User: The target is an SCP2 domain-containing protein from Actinomycetota.

Target sequence: MQVMAPTLHKQLALWHSPHETPFANTPTKVLPMPHPFLSEEWITEARIIRAKYEGQVPKIPISIRMNQVITKVPFSDTEIRSHIDTSTGVLVMDLGHIDKPDLTVTTDYETAHKVFFDQDPQAGMQAFMSGRIKVEGDVSKMLMMPSVMPANDLAEQVAAEILAITLLQ

Starting binder: SERERERERREQAREILAEMKAFIERAEAEGDESKENTVEILRVLEDVFARDEDAGENFFFYALAF

Co-folded model of the target and the binder:
Amino acid sequence: MQVMAPTLHKQLALWHSPHETPFANTPTKVLPMPHPFLSEEWITEARIIRAKYEGQVPKIPISIRMNQVITKVPFSDTEIRSHIDTSTGVLVMDLGHIDKPDLTVTTDYETAHKVFFDQDPQAGMQAFMSGRIKVEGDVSKMLMMPSVMPANDLAEQVAAEILAITLLQ
Amino acid sequence: SERERERERREQAREILAEMKAFIERAEAEGDESKENTVEILRVLEDVFARDEDAGENFFFYALAF
């Protein structure tokens, strides 16, 4: 059985795989192969999804440069170090830390996973009040996050596509 | 219905605000200096919830970059 090589750049074979449905707007986890939340594969696929919509998303008018630390990761012996950066007018999310961030947010993987999947404001707030989410630095920047992130049909589309590539556990 | 979902969101927002207020009151009554940063942030979040319930509800979701 032949497997399409992932190094064949610009070929659309991954999008036309005879064994898989296209990524767009699927509510199921059937295909493509989902990835653990915040794994390297997940980050890579999430960036590809966001890039598809970059020209349609309004520019972000405020600069927020945030490092993230995720501890107790089930698939890694080391913590995840990642960042977001909106200083260019678009949301950039990638592995690694940036120099001179505005703030750093630290939490454990279980908490981050629950906040991401449950989308439950009480769970996030309780984690913060219990110290499972820690914020260091310019906290005023963190308070601006809700006002700079779009809450429209396009953002919902992106969220749905990212959830579809996420392992449900 | 949309009216029912909006009522549920308002009820959840009130519950979150009550939990935040109770935390602030307890931390201040106990004089726990280790919670001063947390209390400062919570006081500002009360204003965010009062101004825009949707912004308050999604706060930590966006803080984790989605």
């Amino acid at each position: 059985m032949q497997v399409m090589a992932p190094t064949l750049h610009k070929q659309l074979a991954l999008w036309h795989s005879p064994h898989e449905t296209p990524f767009a707007n699927t509510p199921t986890k059937v295909l493509p192969m989902p990835h653990p939340f915040l794994s390297e594969e997940w980050i890579t696929e999430a960036r590809i999804i966001r890039a598809k919509y970059e020209g349609q998303v309004p520019k972000i008018p405020i600069s927020i440069r945030m490092n993230q630390v995720i501890t107790k990761v089930p698939f890694s012996d080391t913590e995840i170090r990642s960042h977001i950066d909106t200083s260019t007018g678009v949301l950039v999310m990638d592995l690694g830390h940036i120099d001179k961030p505005d703030l750093t947010v630290t939490t454990d993987y279980e908490t981050a996973h629950k906040v991401f999947f449950d989308q439950d404001p009480q769970a996030g707030m309780q984690a913060f009040m219990s110290g499972r989410i820690k914020v260091e630095g310019d906290v005023s920047k963190m308070l601006m996050m809700p006002s700079v992130m779009p809450a429209n049909d396009l953002a919902e589309q992106v969220a749905a596509e990212i959830l579809a590539i996420t392992l449900l556990q | 219905s949309e009216r029912e979902r909006e009522r549920e969101r308002r009820e959840q927002a009130r519950e979150i605000l009550a939990e935040m207020k109770a935390f602030i009151e307890r931390a201040e009554a106990e004089g726990d200096e280790s919670k001063e940063n947390t209390v400062e942030i919570l006081r500002v979040l009360e204003d965010v919830f009062a101004r825009d319930e949707d912004a308050g509800e999604n706060f930590f979701f966006y803080a984790l970059a989605f």

Reply: Every structure and binding effect here is computed, not measured.

User: Classify the effect of F23I + F59V on affinity: enhancing, neutral, or detrimental?

Reply: Detrimental, by prediction. Binder residue 23 still touches target Met129, and binder residue 59 target Met142 and Leu143, but the smaller side chains probably cover these hydrophobic surfaces less fully. Neither substitution can be blamed alone.

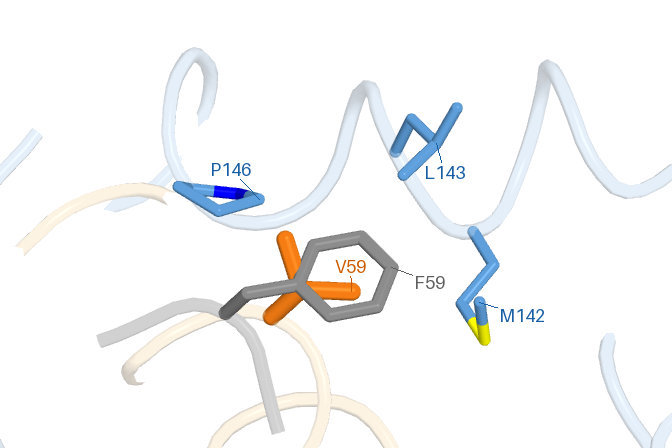
F59V beside target Met142 and Leu143, with the old side chain gray, the new one orange and target residues blue. Only one of the repeated predictions is pictured each time, with dashes for its possible hydrogen bonds; the text counts only contacts that most of the models share.

User: Would F61L + A63L bind any differently from the starting design?

Reply: Yes, far more strongly in the model. Binder residue 61 keeps target Gln119 and trades Phe116 for Asp120 and Pro121. Binder Ala63 touches target Met142, whereas leucine reaches Phe128, Ile133 and Val135, plausibly filling hydrophobic space. Both substitutions carry forward into the best design so far.

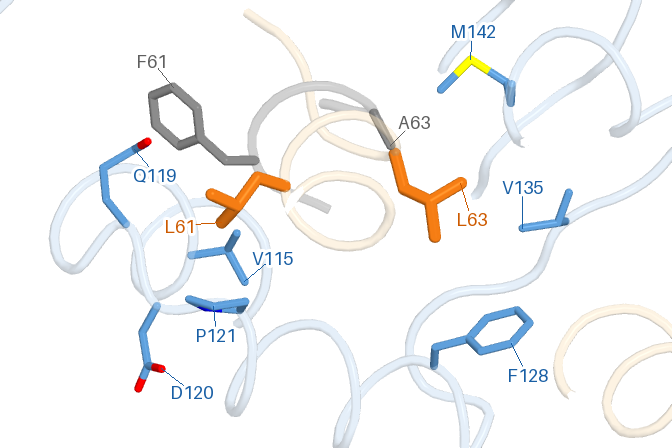
F61L + A63L among target Gln119, Asp120, Pro121, Phe128 and Val135.

User: Is V44R expected to increase affinity?

Reply: Yes, an increase is expected. On the binder's second helix, Arg44 keeps valine's contact with target Leu143 and adds a hydrogen bond to target Ser140. Its long stem and polar tip seem to suit this mixed surface. V44R joins the best design so far.

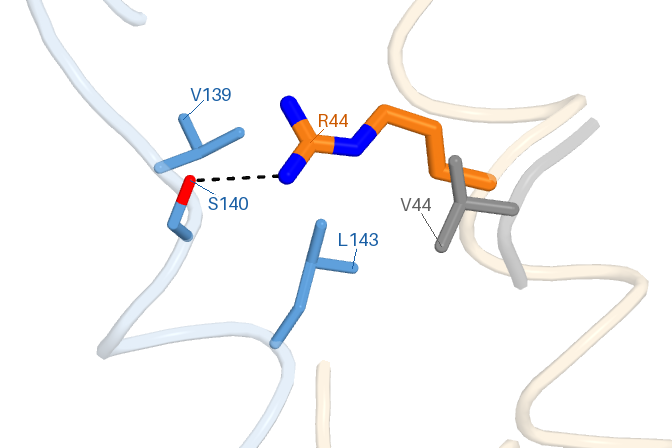
V44R beside target Val139, Ser140 and Leu143.

User: I'm worried L63Q might wreck binding. Should I be?

Reply: Yes, binding is predicted to worsen sharply. Binder Leu63 rests against target Val135, while glutamine finds no lasting partner, and binder Asn37 loses its hydrogen bond to that valine's backbone. A polar amide appears ill suited to this nonpolar spot.

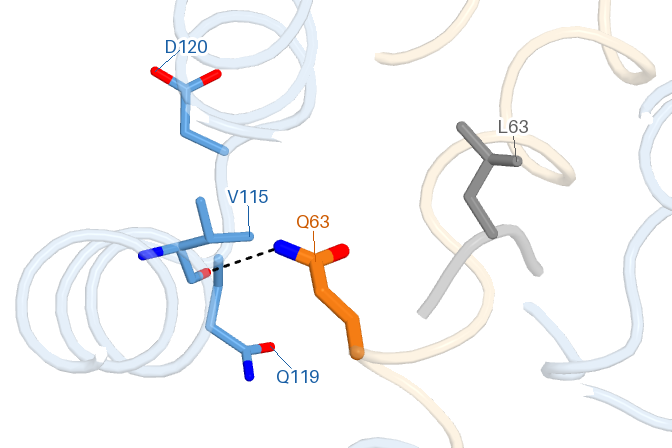
L63Q near target Val115, Gln119 and Asp120, with the old binder overlaid on the new pose.

User: Say whether E15L raises binding.

Reply: It doesn't; predicted binding is about flat, and the substitution is dropped. Glu15, on the binder's first helix, only grazes target Gln122, and leucine makes no stable contact, so little seems at stake.

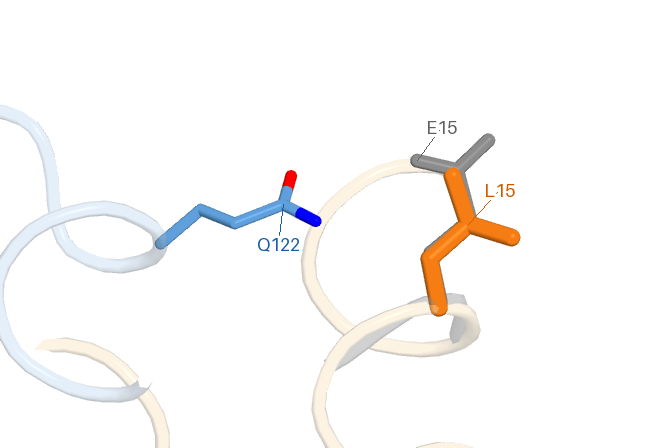
E15L near target Gln122.

User: Does the V48A + L61K mutant retain less affinity than the best design so far?

Reply: Yes, it is predicted to retain far less. Binder Leu61 lies against target Ala5, Gln119, Asp120 and Pro121, whereas lysine merely brushes Gln119 and Pro121. Binder residue 48 is peripheral either way, making L61K the likelier cause, though it is not isolated.

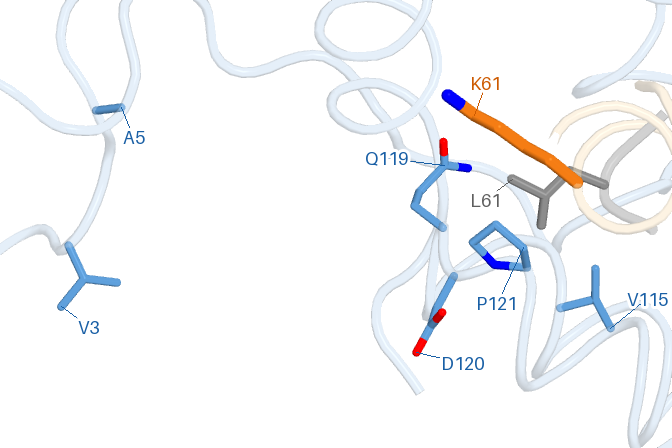
L61K near target Ala5, Gln119, Asp120 and Pro121.

User: Is the effect of E57L enhancing, neutral, or detrimental?

Reply: Neutral in the prediction, so it is not kept. Glutamate and leucine at this third-helix binder position both touch target Pro121, and contacts elsewhere come and go. Extra hydrophobicity apparently adds little here.

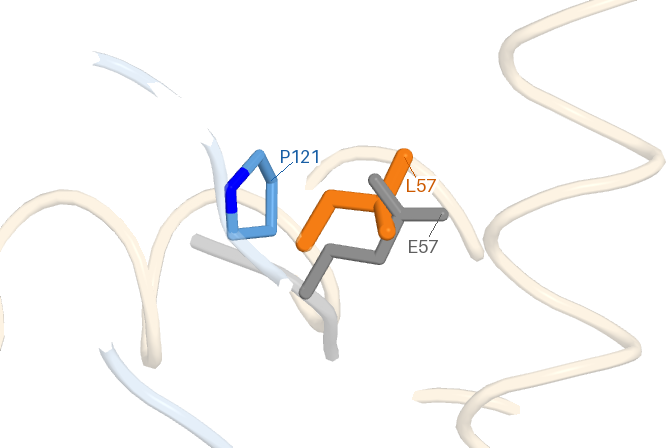
E57L beside target Pro121.

User: Would L45K + E57S bind any differently from the best design so far?

Reply: Yes, much more weakly, as modeled. Binder Leu45 meets target Leu143, but lysine holds no steady contact. Binder residue 57 switches from target Pro121 to Pro146. Putting charge beside a hydrophobic patch may be costly, but this mutant cannot separate the substitutions.

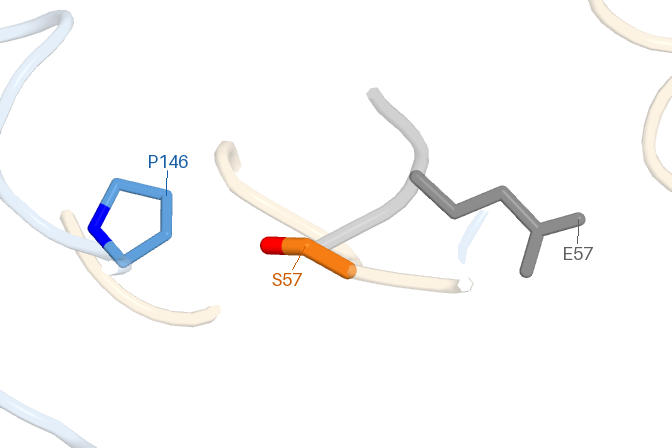
E57S near target Pro146, with the old binder overlaid on the new pose.

User: Is E19L + L64M expected to increase affinity?

Reply: No; a decrease is expected. Binder residue 19 stays against target Met125 but loses its hydrogen bond to Gln122. In the binder's tail, Met64 adds target Thr107 and Ala112 to leucine's partners, Val115 and Ile133. The lost bond may outweigh the added packing, or methionine may itself fit poorly.

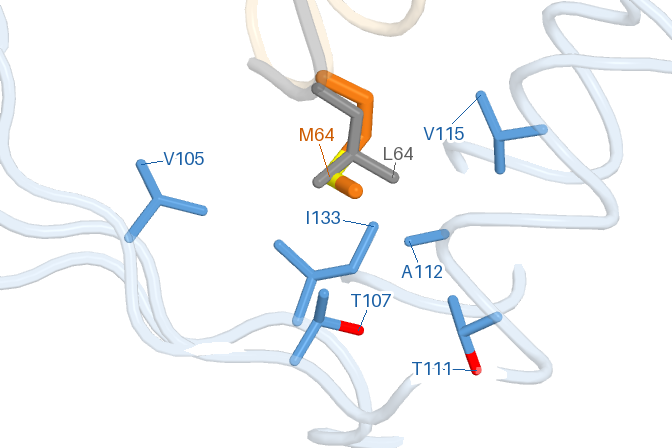
L64M among target Thr107, Ala112, Val115 and Ile133.

User: Should I worry that F60L might wreck binding?

Reply: Yes, predicted binding falls steeply. Binder Phe60 spans target Pro121, Gly124, Met125 and Phe128, while leucine keeps only Pro121 and Met125. Glycine leaves a hollow on a helix, which the flat ring probably fills while reaching the aromatic neighbor.

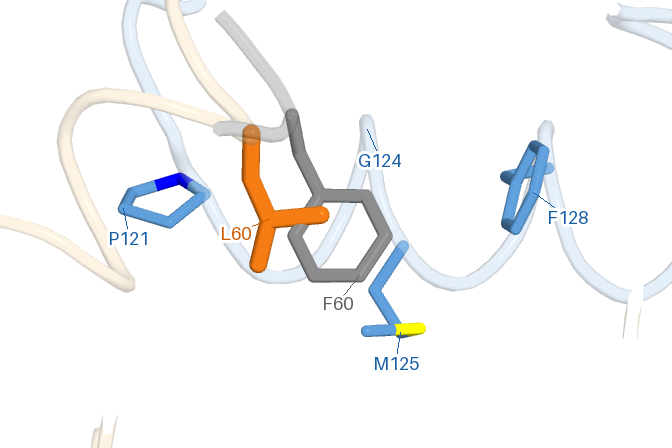
F60L against target Pro121, Gly124, Met125 and Phe128.

User: Say whether F23I + F59R raises binding.

Reply: It doesn't; it greatly lowers predicted binding. Beforehand, binder Phe23 covers target Met129, and binder Phe59 covers target Met142 and Leu143. The mutant cannot be placed reliably, so its contacts are unknown, and a mismatch between arginine and that oily patch is only a guess.

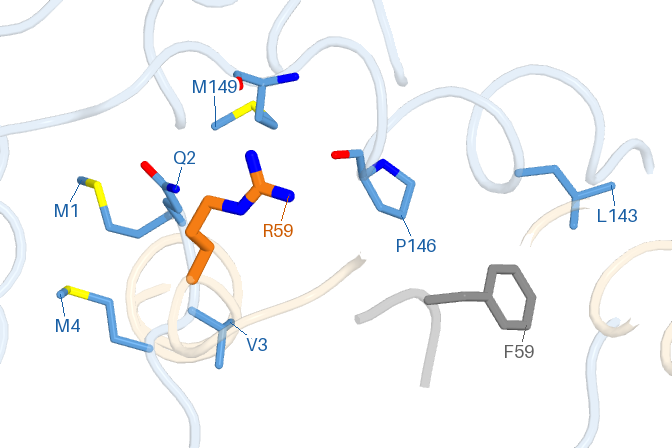
F59R near target Leu143, Pro146 and Met149, with the mutant overlaid on the earlier design's pose.

User: Does the A55L + F60W mutant retain less affinity than the best design so far?

Reply: Yes, far less, by prediction. Binder residue 55 still touches target Pro146 and Ser147, and binder Trp60 keeps phenylalanine's partners, so these contacts don't explain the drop. Either larger side chain might strain the fit.

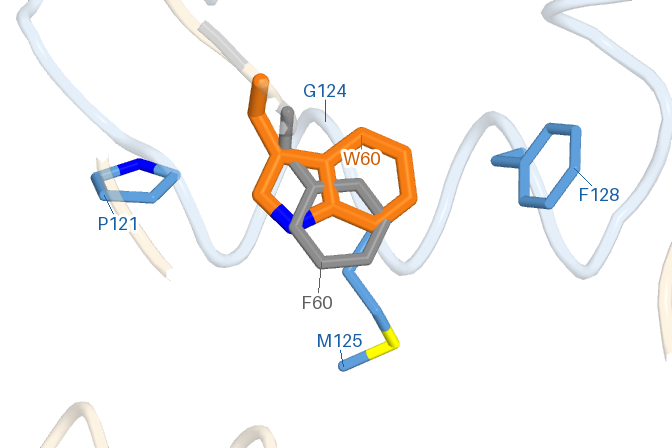
F60W against target Pro121, Gly124, Met125 and Phe128.

User: Classify L61V + L63K: enhancing, neutral, or detrimental?

Reply: Strongly detrimental in the model. Binder residue 61 lets go of target Ala5 and Gln119 through Pro121, binder residue 63 leaves target Val135, and the binder shifts. Valine may be too short and lysine too polar, though their shares are unresolved.

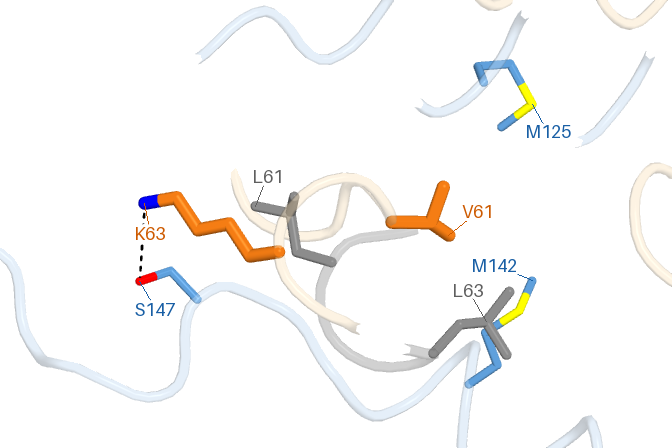
L61V + L63K with target Met125, Met142 and Ser147, the old binder overlaid on the new pose.

User: Would E57I + F60D change how the binder holds the target?

Reply: Yes, the predicted hold is far weaker. Binder residue 57 loses target Pro121, and binder Asp60 only skims target Asp120, Pro121 and Gly124 in an altered pose. Aspartate likely sacrifices the ring's packing while bringing like charges together.

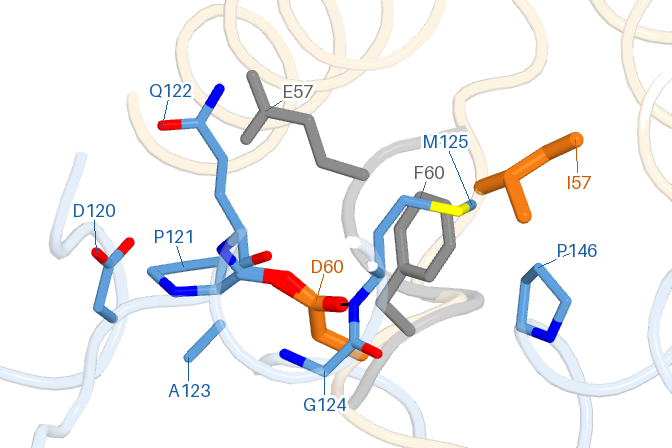
E57I + F60D near target Asp120, Pro121, Gly124 and Met125.

User: Is F23E + F60Y expected to increase affinity?

Reply: No; a large decrease is expected. Binder residue 23 still touches target Met129, but the binder moves, and its Tyr60 leaves phenylalanine's site for target Pro146. Burying either the new hydroxyl or the new carboxylate could be the problem.

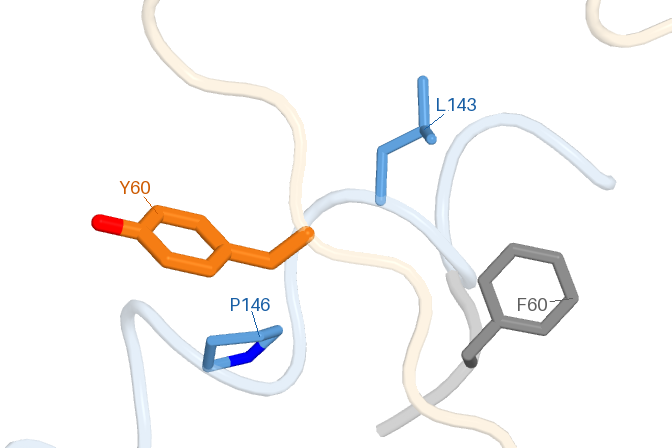
F60Y near target Leu143 and Pro146, with the old binder overlaid on the new pose.

User: I'm worried about L45K on its own. Should I be?

Reply: Yes, predicted binding is much worse, even without E57S. Binder Lys45 keeps leucine's contact with target Leu143 and adds Met125, but this presumably puts a charge in nonpolar surroundings. Binder Ile41 also loses target Val135.

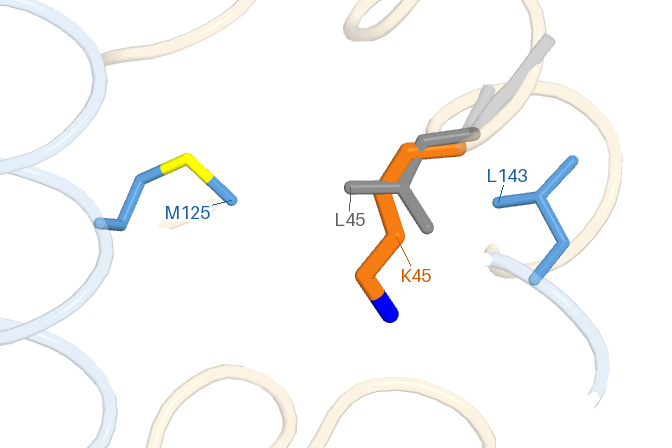
L45K beside target Met125 and Leu143.

User: Which design is best overall?

Reply: The one carrying V44R + F61L + A63L, predicted to bind far better than the start, with a confidently modeled interface.

Its sequence: SERERERERREQAREILAEMKAFIERAEAEGDESKENTVEILRRLEDVFARDEDAGENFFLYLLAF

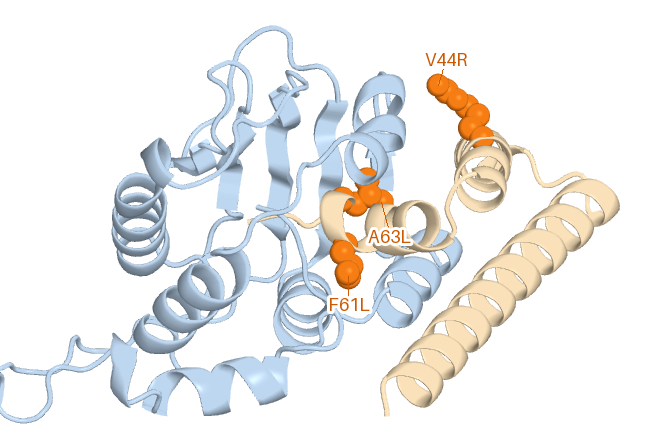
The final complex, with the target pale blue, the binder pale orange and V44R + F61L + A63L as orange spheres.

User: What does this target want from a binder?

Reply: The predictions favor a largely hydrophobic face centered on the binder's third helix. Phe60 suits the target patch of Pro121, Gly124, Met125 and Phe128; leucine fares far worse, as do paired mutants containing tryptophan, tyrosine or aspartate. Leucine is favored at binder 61, against target Gln119 through Pro121, at 63, against target Val135, and at 45, against target Leu143. Binder Phe23 and Phe59 look worth keeping, though that evidence comes only from paired substitutions.

Polar side chains are favored where they find partners: binder Arg44 with target Ser140 and, less certainly, binder Glu19 with target Gln122. Leucine at binder 15 or 57 brings no predicted gain. Above all, the models argue against shrinking the key hydrophobic side chains or replacing them with polar or charged ones.